# Nanobody design against beta-glucosidase BoGH3A

The target was beta-glucosidase BoGH3A from an unclassified Prevotella, and the sequence used may represent only one domain of the enzyme. The site lay on a set of beta strands and their neighbouring loops, with a mix of hydrophobic, polar and charged side chains.

Target sequence: MSYTTFVYSDLQFSKQKIRADENCVVSCTIRNSGSRSGDEVVQLYIRDELASVSRPMMELKGFQRVNLQAGESKKIEFGITPEMLSMLNEQMQRVVEPGTFRIMIGASANDIRLRGIIEIL

The binder was a nanobody (VHH) of 116 residues, which at the start could not be placed on the target with confidence.

Starting design: QVQLVESGGGLVQPGGRLRLSCAASGFTFRIQLMQWYRQSPGTERELVAAILRSSGSADYGDSVKGRFTISRDNAKTTVYLEMNSLKPEDTATYYCSAQDFRGTYWGRGTQVTVSS

The predicted pose of the binder on its target:
């Protein structure tokens, strides 16, 4: 494979403890550490750590393509919205339950590079 | 456990149009992202377009923005690539890709040739 390599760093949140109706922003820096330009499809996954109903798990909630020259870096931001955190409860109502959500950024579901947590109050 | 079959490739003149299809079969319920890649002989595979299954949000490679459109039909588990204003530089084998939480699946590809 003659593809370049990407380094993920500097995971940051605008807020890590939020109300169920608030947005927050997660960001990170992607750097092309290889010697060739290339594309990376940067993916945002969310997992509810303590869902009140059984859910399979990591859900892909967003993605952004970046093209970076050798040595180039770019800051990537994802909005995290109530809709992304919502689930159907036992009464078939769409709600955001209090609890811990794992926020993951990577190149695929099997290649997670950065992990963080937000709490819903 | 996911099989992807591309179709719709062929020979077309510059300025022409083609529509590629990629049908997914097997255990498709967990597919979250579908993509089109292309590769010409002697080059690396490049991203053409990607679409999020849940929302339909899409993105494109720089060389095809404004000319290509990705779309999906979740009921058929199918993704499409509408290719307009085709150029000789678009000549490549086009591959469909799908991702679920277990990994990435690839189709066998369909050839698109743009020549006068």
């Amino acid at each position: 494979m003659s593809y370049t390599t990407f380094v993920y760093s500097d995971l940051q949140f605008s807020k890590q403890k939020i109300r169920a109706d608030e947005n927050c922003v997660v960001s990170c820096t992607i750097r092309n550490s290889g010697s060739r330009s290339g594309d990376e499809v940067v993916q945002l996954y969310i997992r509810d750590e303590l869902a009140s109903v059984s859910r399979p798990m990591m859900e892909l909630k967003g993605f952004q393509r970046v093209n970076l020259q050798a040595g180039e870096s770019k800051k990537i931001e994802f909005g995290i919205t109530p809709e992304m955190l919502s689930m159907l409860n036992e009464q078939m109502q769409r709600v955001v339950e209090p609890g811990t959500f794992r926020i993951m950024i990577g190149a695929s579901a099997n290649d997670i590079r950065l992990r963080g947590i937000i709490e819903i109050l | 456990q996911v099989q992807l079959v591309e179709s719709g490739g062929g020979l077309v003149q510059p300025g022409g149009r083609l529509r590629l299809s990629c049908a997914a079969s097997g255990f498709t319920f967990r597919i979250q992202l579908m993509q089109w890649y292309r590769q010409s002989p002697g080059t690396e595979r490049e991203l053409v377009a990607a679409i999020l299954r849940s929302s339909g949000s899409a993105d494109y490679g720089d060389s095809v923005k404004g000319r290509f459109t990705i779309s999906r039909d979740n009921a058929k588990t199918t993704v499409y690539l509408e290719m307009n204003s085709l150029k000789p530089e678009d000549t490549a084998t086009y591959y469909c890709s799908a991702q679920d939480f277990r990994g990435t699946y690839w189709g066998r590809g369909t050839q698109v040739t743009v020549s006068s």

Residues are numbered sequentially along each chain, without an antibody numbering scheme. All structures and binding outcomes here were computed, and none was measured in an experiment. Each candidate carried one substitution in the binder and was compared with the working design, meaning the best one up to that point.

## CDR2 at position 57

The first candidate, S57Y in CDR2, outperformed the starting design in silico by a wide margin. With serine there had been no reliable pose, whereas the tyrosine settled against target F63. An aromatic ring offers a broad surface to a phenylalanine, and this probably gave the loop an anchor that the small serine could not supply. The candidate became the working design.

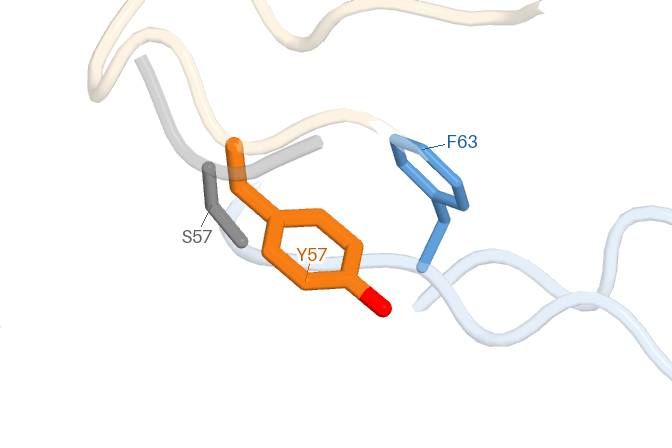
S57Y beside target F63, with the old side chain in gray, the new one in orange and target residues in blue. Each close-up shows one of several predicted models, with close polar atoms joined by dashes; only those that persist from model to model count as bonds in the text.

With Y57R, predicted binding was weaker. The arginine formed a hydrogen bond to the backbone of target F63, but the packing that tyrosine had provided was gone. The polar contact apparently did not make up for the ring, and Y57 stayed.

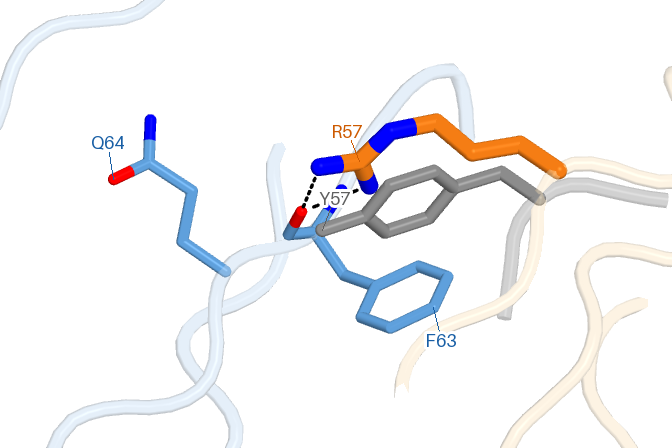
Y57R with target F63 and Q64.

Y57W sent computed binding sharply down. Where tyrosine had rested on target F63, tryptophan left the binder without a dependable pose. Aromatic character alone was therefore not enough, perhaps because the larger double ring did not fit the same space.

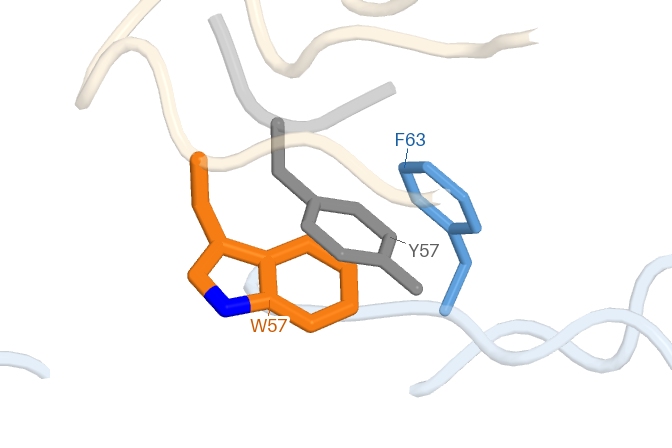
Y57W next to target F63.

## CDR3 at position 101

F101L, in CDR3, was predicted to stabilize the complex. The phenylalanine had only grazed target A109, while the leucine packed against target M58. Elsewhere, binder Q32 stopped packing on target E59. A smaller, branched hydrophobic side chain may have nestled against the methionine more easily than a rigid ring could. L101 joined Y57 in the working design.

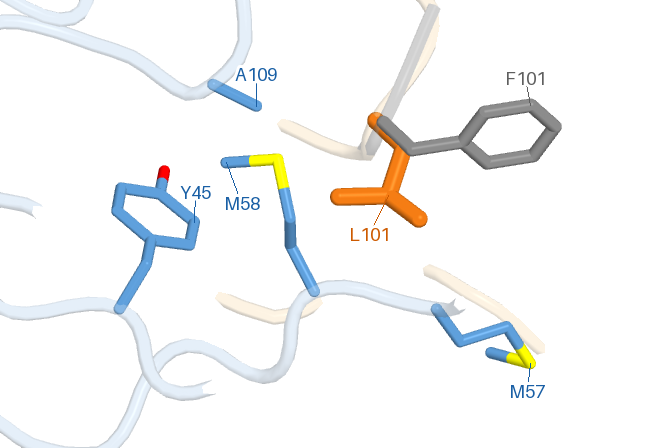
F101L among target Y45, M57, M58 and A109.

## CDR1 and CDR2 around target L60 and F63

Predicted affinity fell steeply with L52H in CDR2. The leucine had lain against both L60 and F63 of the target, and with histidine no trustworthy pose emerged. A flat, polar ring was probably a poor replacement for an aliphatic side chain on this hydrophobic patch.

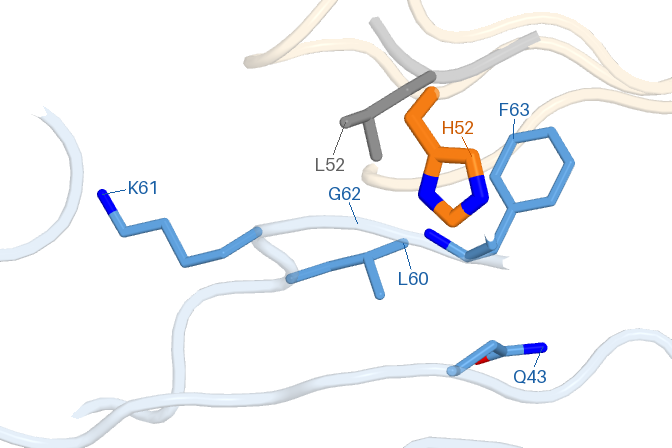
L52H overlaid on the earlier design's pose, with target Q43 and L60 to F63.

L52K left predicted binding about the same. The lysine kept the packing on target L60 and F63 and extended it to target K61 and G62, while binder R45 picked up a contact with target M1. The flexible carbon chain of lysine can plausibly stand in for leucine, leaving the charge at its tip. The extra contacts brought no clear benefit, so the working design kept L52.

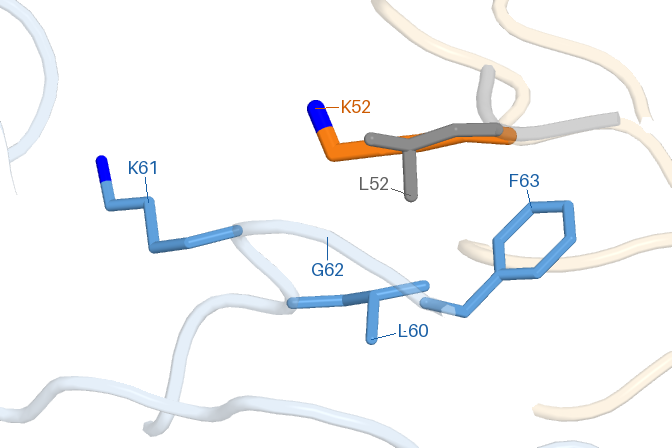
L52K alongside target L60, K61, G62 and F63.

In CDR1, L33G underperformed badly in silico. Like L52, binder L33 had packed on target L60 and F63, and without its side chain the binder had no confident placement. Glycine presumably left a gap over the patch and may also have loosened the loop.

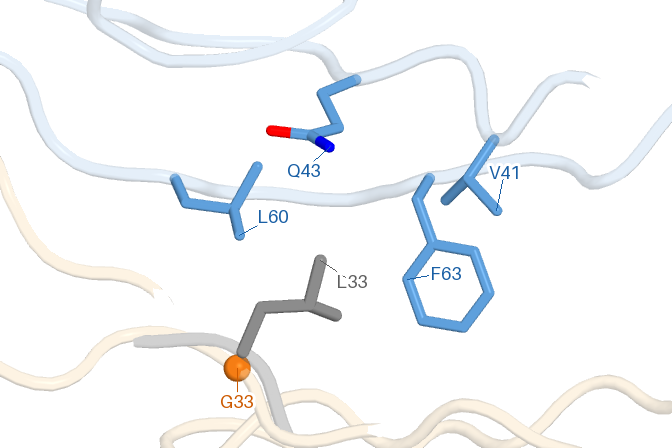
L33G overlaid on the earlier design's pose, with target V41, Q43, L60 and F63.

Back in CDR2, Y57I was predicted to destabilize the complex severely. The tyrosine's contact with target F63 gave way to an uncertain pose. Isoleucine is hydrophobic but short and branched near the backbone, which suggested that this position needed reach and a suitable shape as well as a nonpolar surface.

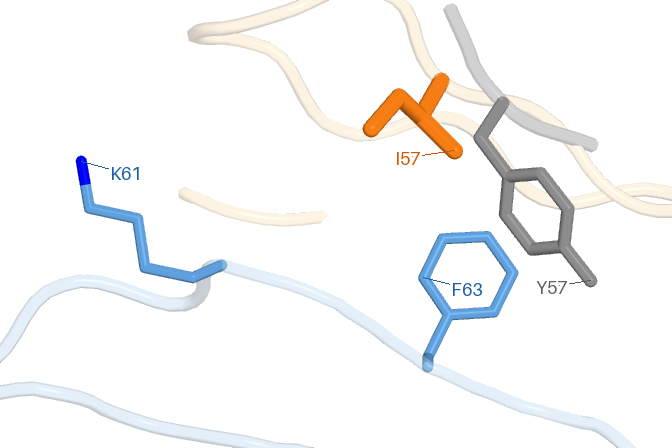
Y57I with target K61 and F63.

For L52F, computed binding went down by a large amount. The leucine's packing on target L60 and F63 was lost along with any reliable pose. Phenylalanine is at least as hydrophobic as leucine, so the likelier problem was fitting a rigid ring here, which would also account for the histidine result.

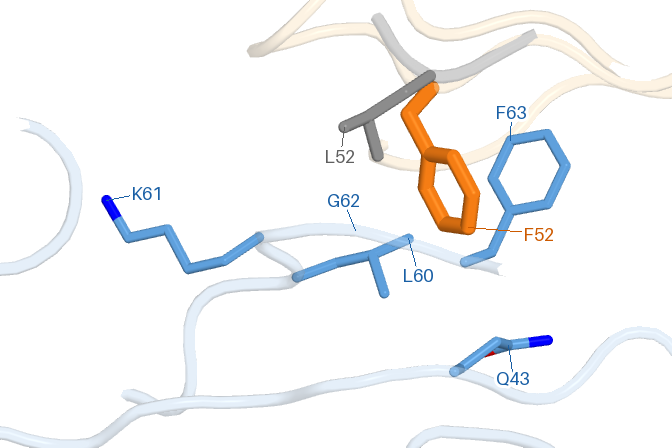
L52F overlaid on the earlier design's pose, with target Q43 and L60 to F63.

S55G, also in CDR2, made predicted binding much weaker. The serine had made no lasting contact with the target, yet the glycine candidate could not be docked with confidence. The contacts did not explain this, although added flexibility in the loop bearing L52 and Y57 was one possibility.

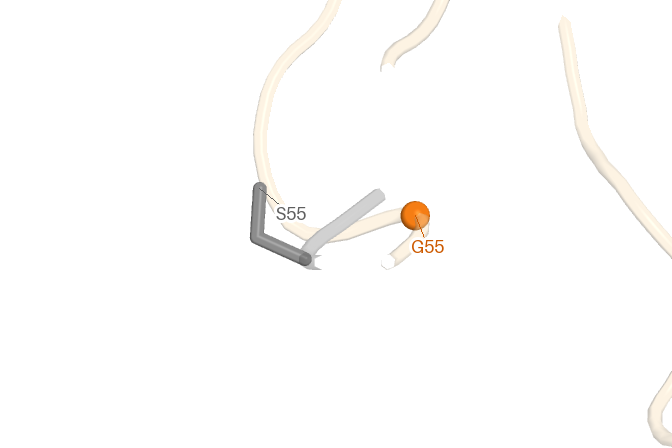
S55G overlaid on the earlier design's pose, with no target residue close enough to be drawn.

When L33Q was tried, predicted affinity dropped a long way. Glutamine is roughly comparable to leucine in size, but it gave no dependable pose where leucine had covered target L60 and F63. Its polar amide was probably unsuited to lying against those hydrophobic side chains.

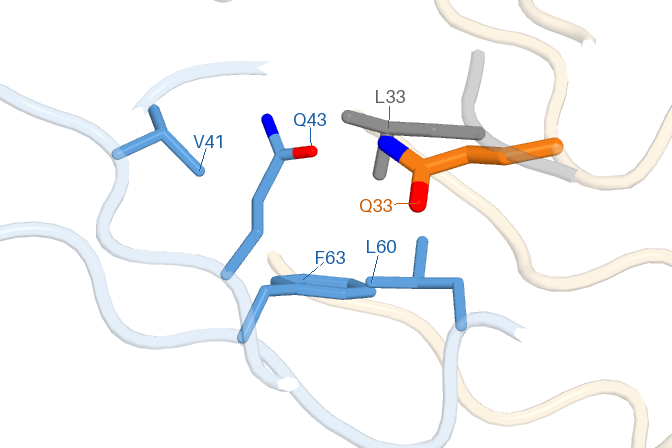
L33Q near target V41, Q43, L60 and F63.

The L52R candidate greatly underperformed the working design in silico. The contacts with target L60 and F63 gave way to an unresolved pose. Since lysine had been tolerated, positive charge alone was an unlikely cause, and the wide, flat guanidinium group may have been harder to accommodate than lysine's small amine.

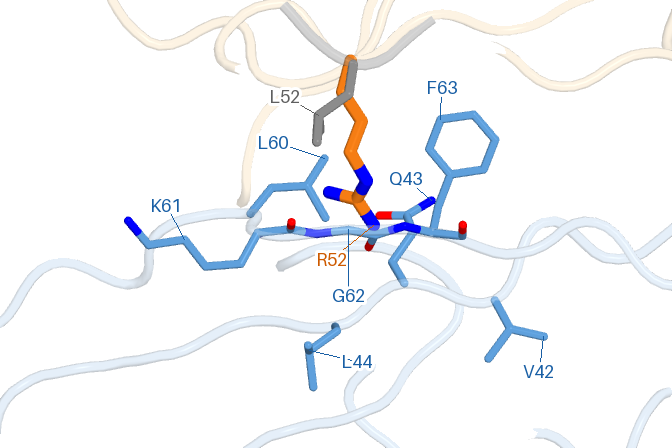
L52R overlaid on the earlier design's pose, with target V42 to L44 and L60 to F63.

L33Y brought a large fall in computed binding. Leucine had fitted against target L60 and F63, but tyrosine produced no convincing pose, possibly because it was too bulky. Taken with glycine and glutamine, this pointed to a need for a medium-sized nonpolar side chain at position 33.

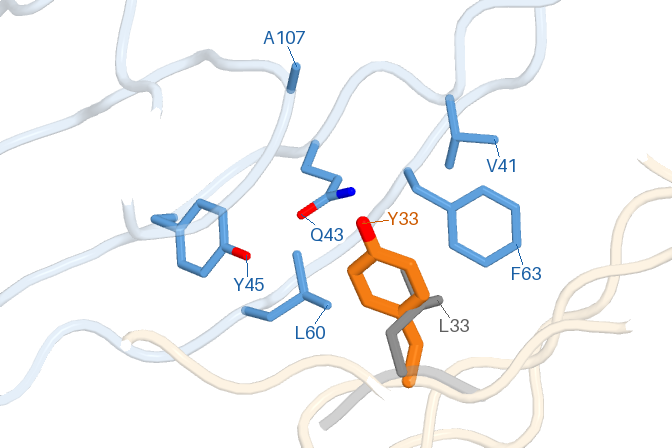
L33Y overlaid on the earlier design's pose, with target V41, Q43, Y45, L60, F63 and A107.

Predicted binding was also far weaker with L52P. The binder lost its settled position, including the leucine's packing on target L60 and F63. Proline has little reach and restricts the backbone, so it may have both uncovered the patch and distorted CDR2.

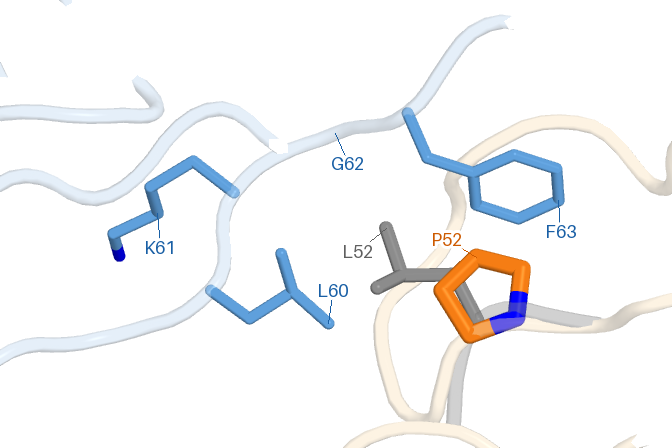
L52P overlaid on the earlier design's pose, with target L60, K61, G62 and F63.

## CDR2 and the framework contacts

S54D, in CDR2, was predicted to destabilize the complex markedly. The serine had only brushed target L60, and the aspartate formed a salt bridge with target K61. In the framework, however, binder Q39 lost its hydrogen bond to target Y3, and binder L47 no longer packed on target D39. The new charge pair may have pulled the nanobody into a less favorable position, costing more at a distance than it gained locally.

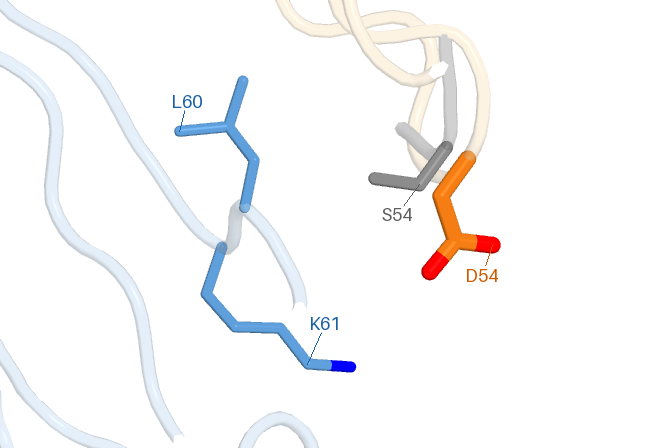
S54D with target L60 and K61.

Computed binding went down with Y57K. Like arginine, the lysine replaced packing on target F63 with a hydrogen bond to that residue's backbone. Binder D59 gained a hydrogen bond to the backbone of target R65, but binder Q39 lost its bond to target Y3, and binder L47 came away from target D39 and V41. Long, flexible donors thus preserved a pose at position 57 without matching tyrosine, which remained in the working design.

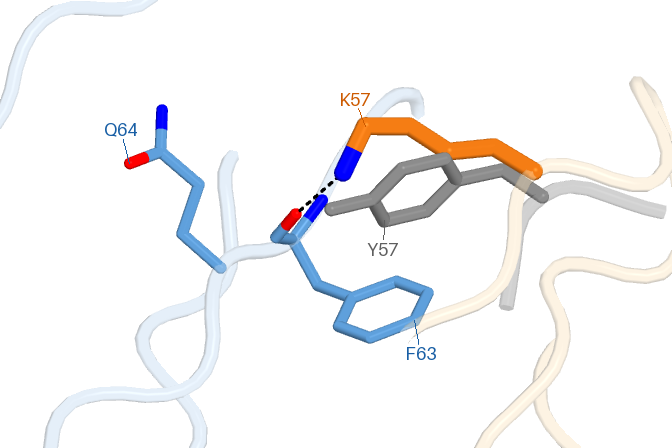
Y57K beside target F63 and Q64.

With R53M in CDR2, predicted affinity rose substantially. Neither the arginine nor the methionine made a persistent contact with the target. Elsewhere, binder D59 gained a salt bridge with target R65, while binder Q39 lost its hydrogen bond to target Y3. The effect seemed indirect: removing a positive charge may have changed how CDR2 sat, though the contacts did not establish the cause. M53 was carried forward with Y57 and L101.

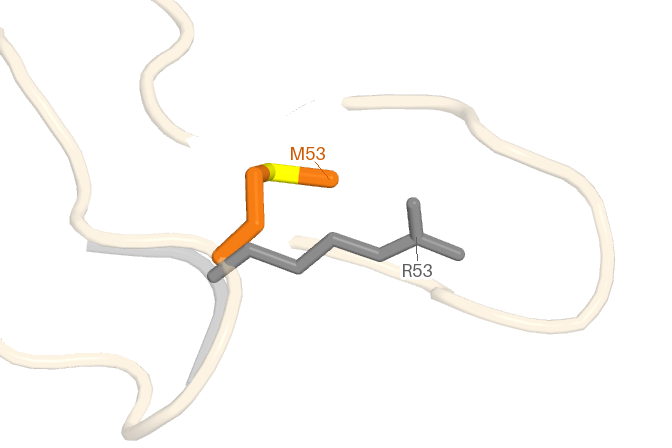
R53M, with no target residue close enough to be drawn.

L52E made predicted binding far weaker than that of the updated working design. Leucine had packed on target L60 and F63, whereas glutamate gave no reliable pose. It has a shorter carbon chain than lysine, so it would probably have held its charge too close to the hydrophobic patch.

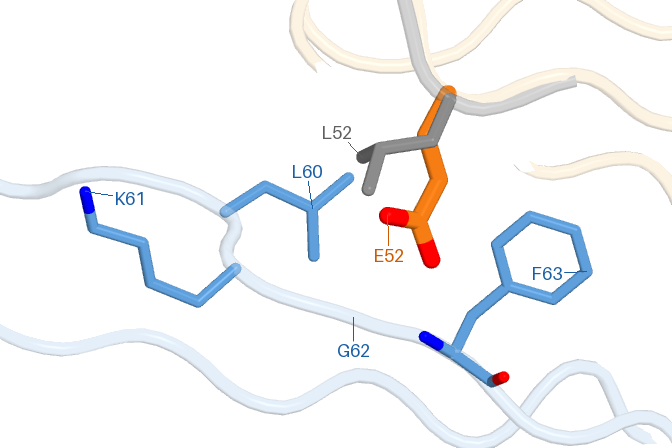
L52E overlaid on the earlier design's pose, with target L60, K61, G62 and F63.

D59E, in CDR2, left computed binding essentially unchanged. The aspartate had packed on target F63 and R65 and formed a salt bridge with the latter. The glutamate kept that packing and added target Q64, but had a hydrogen bond to the backbone of target R65 in place of the salt bridge. The two arrangements appeared about equivalent, and D59 was retained.

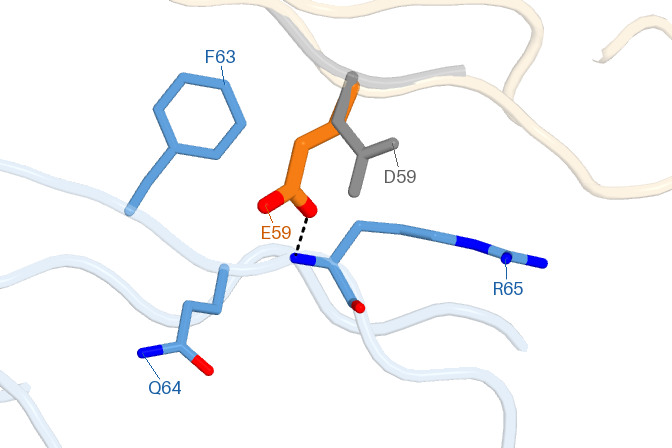
D59E with target F63, Q64 and R65.

## The whole interface

The best design overall combined S57Y, F101L and R53M. It far outperformed the start in silico and had a confidently predicted interface.

Final design: QVQLVESGGGLVQPGGRLRLSCAASGFTFRIQLMQWYRQSPGTERELVAAILMSSGYADYGDSVKGRFTISRDNAKTTVYLEMNSLKPEDTATYYCSAQDLRGTYWGRGTQVTVSS

At its center, binder L33 and L52 packed on target L60 and F63, while binder A50, Y57 and D59 also lay against target F63. In CDR1, R30 formed a salt bridge with target E59, and Q32 packed on target L60 and hydrogen bonded to its backbone. In CDR3, Q99 hydrogen bonded to target Q43, L101 packed on target M58, and the backbone of R102 bonded to target N110.

The framework contributed too. Binder E44 formed a salt bridge with target R36, binder E44 and R45 touched target Y3, and binder L47 packed on target D39 and R65. Target R65 also made salt bridges with binder D59 and D62 and a hydrogen bond with the backbone of binder Y60, although the like charge of binder K65 sat close by.

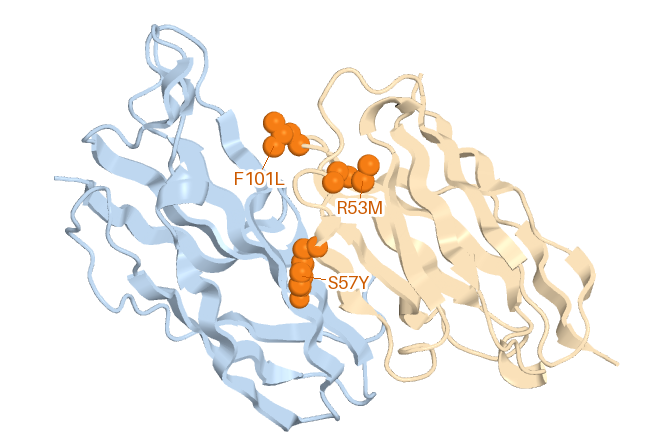
The final complex, with the target in pale blue, the binder in pale orange and the side chains that differ from the start as orange spheres.

## What the target wants from a binder

The predictions favored closely fitted hydrophobic cover for target L60 and F63. That meant leucine at binder position 33, leucine or the flexible lysine at 52, and tyrosine at 57. Leucine was preferred to phenylalanine at binder position 101, by target M58, and either acidic residue served at 59, facing target R65. Methionine was strongly preferred to arginine at 53, despite making no steady contact.

The predictions disfavored glycine, glutamine and tyrosine at binder position 33, and rings, proline, arginine and glutamate at 52. At 57, basic residues carried a cost, and serine, isoleucine and tryptophan a larger one. Glycine at 55 and aspartate at 54 were also changes to avoid, the latter showing that a new salt bridge could come with much weaker predicted binding.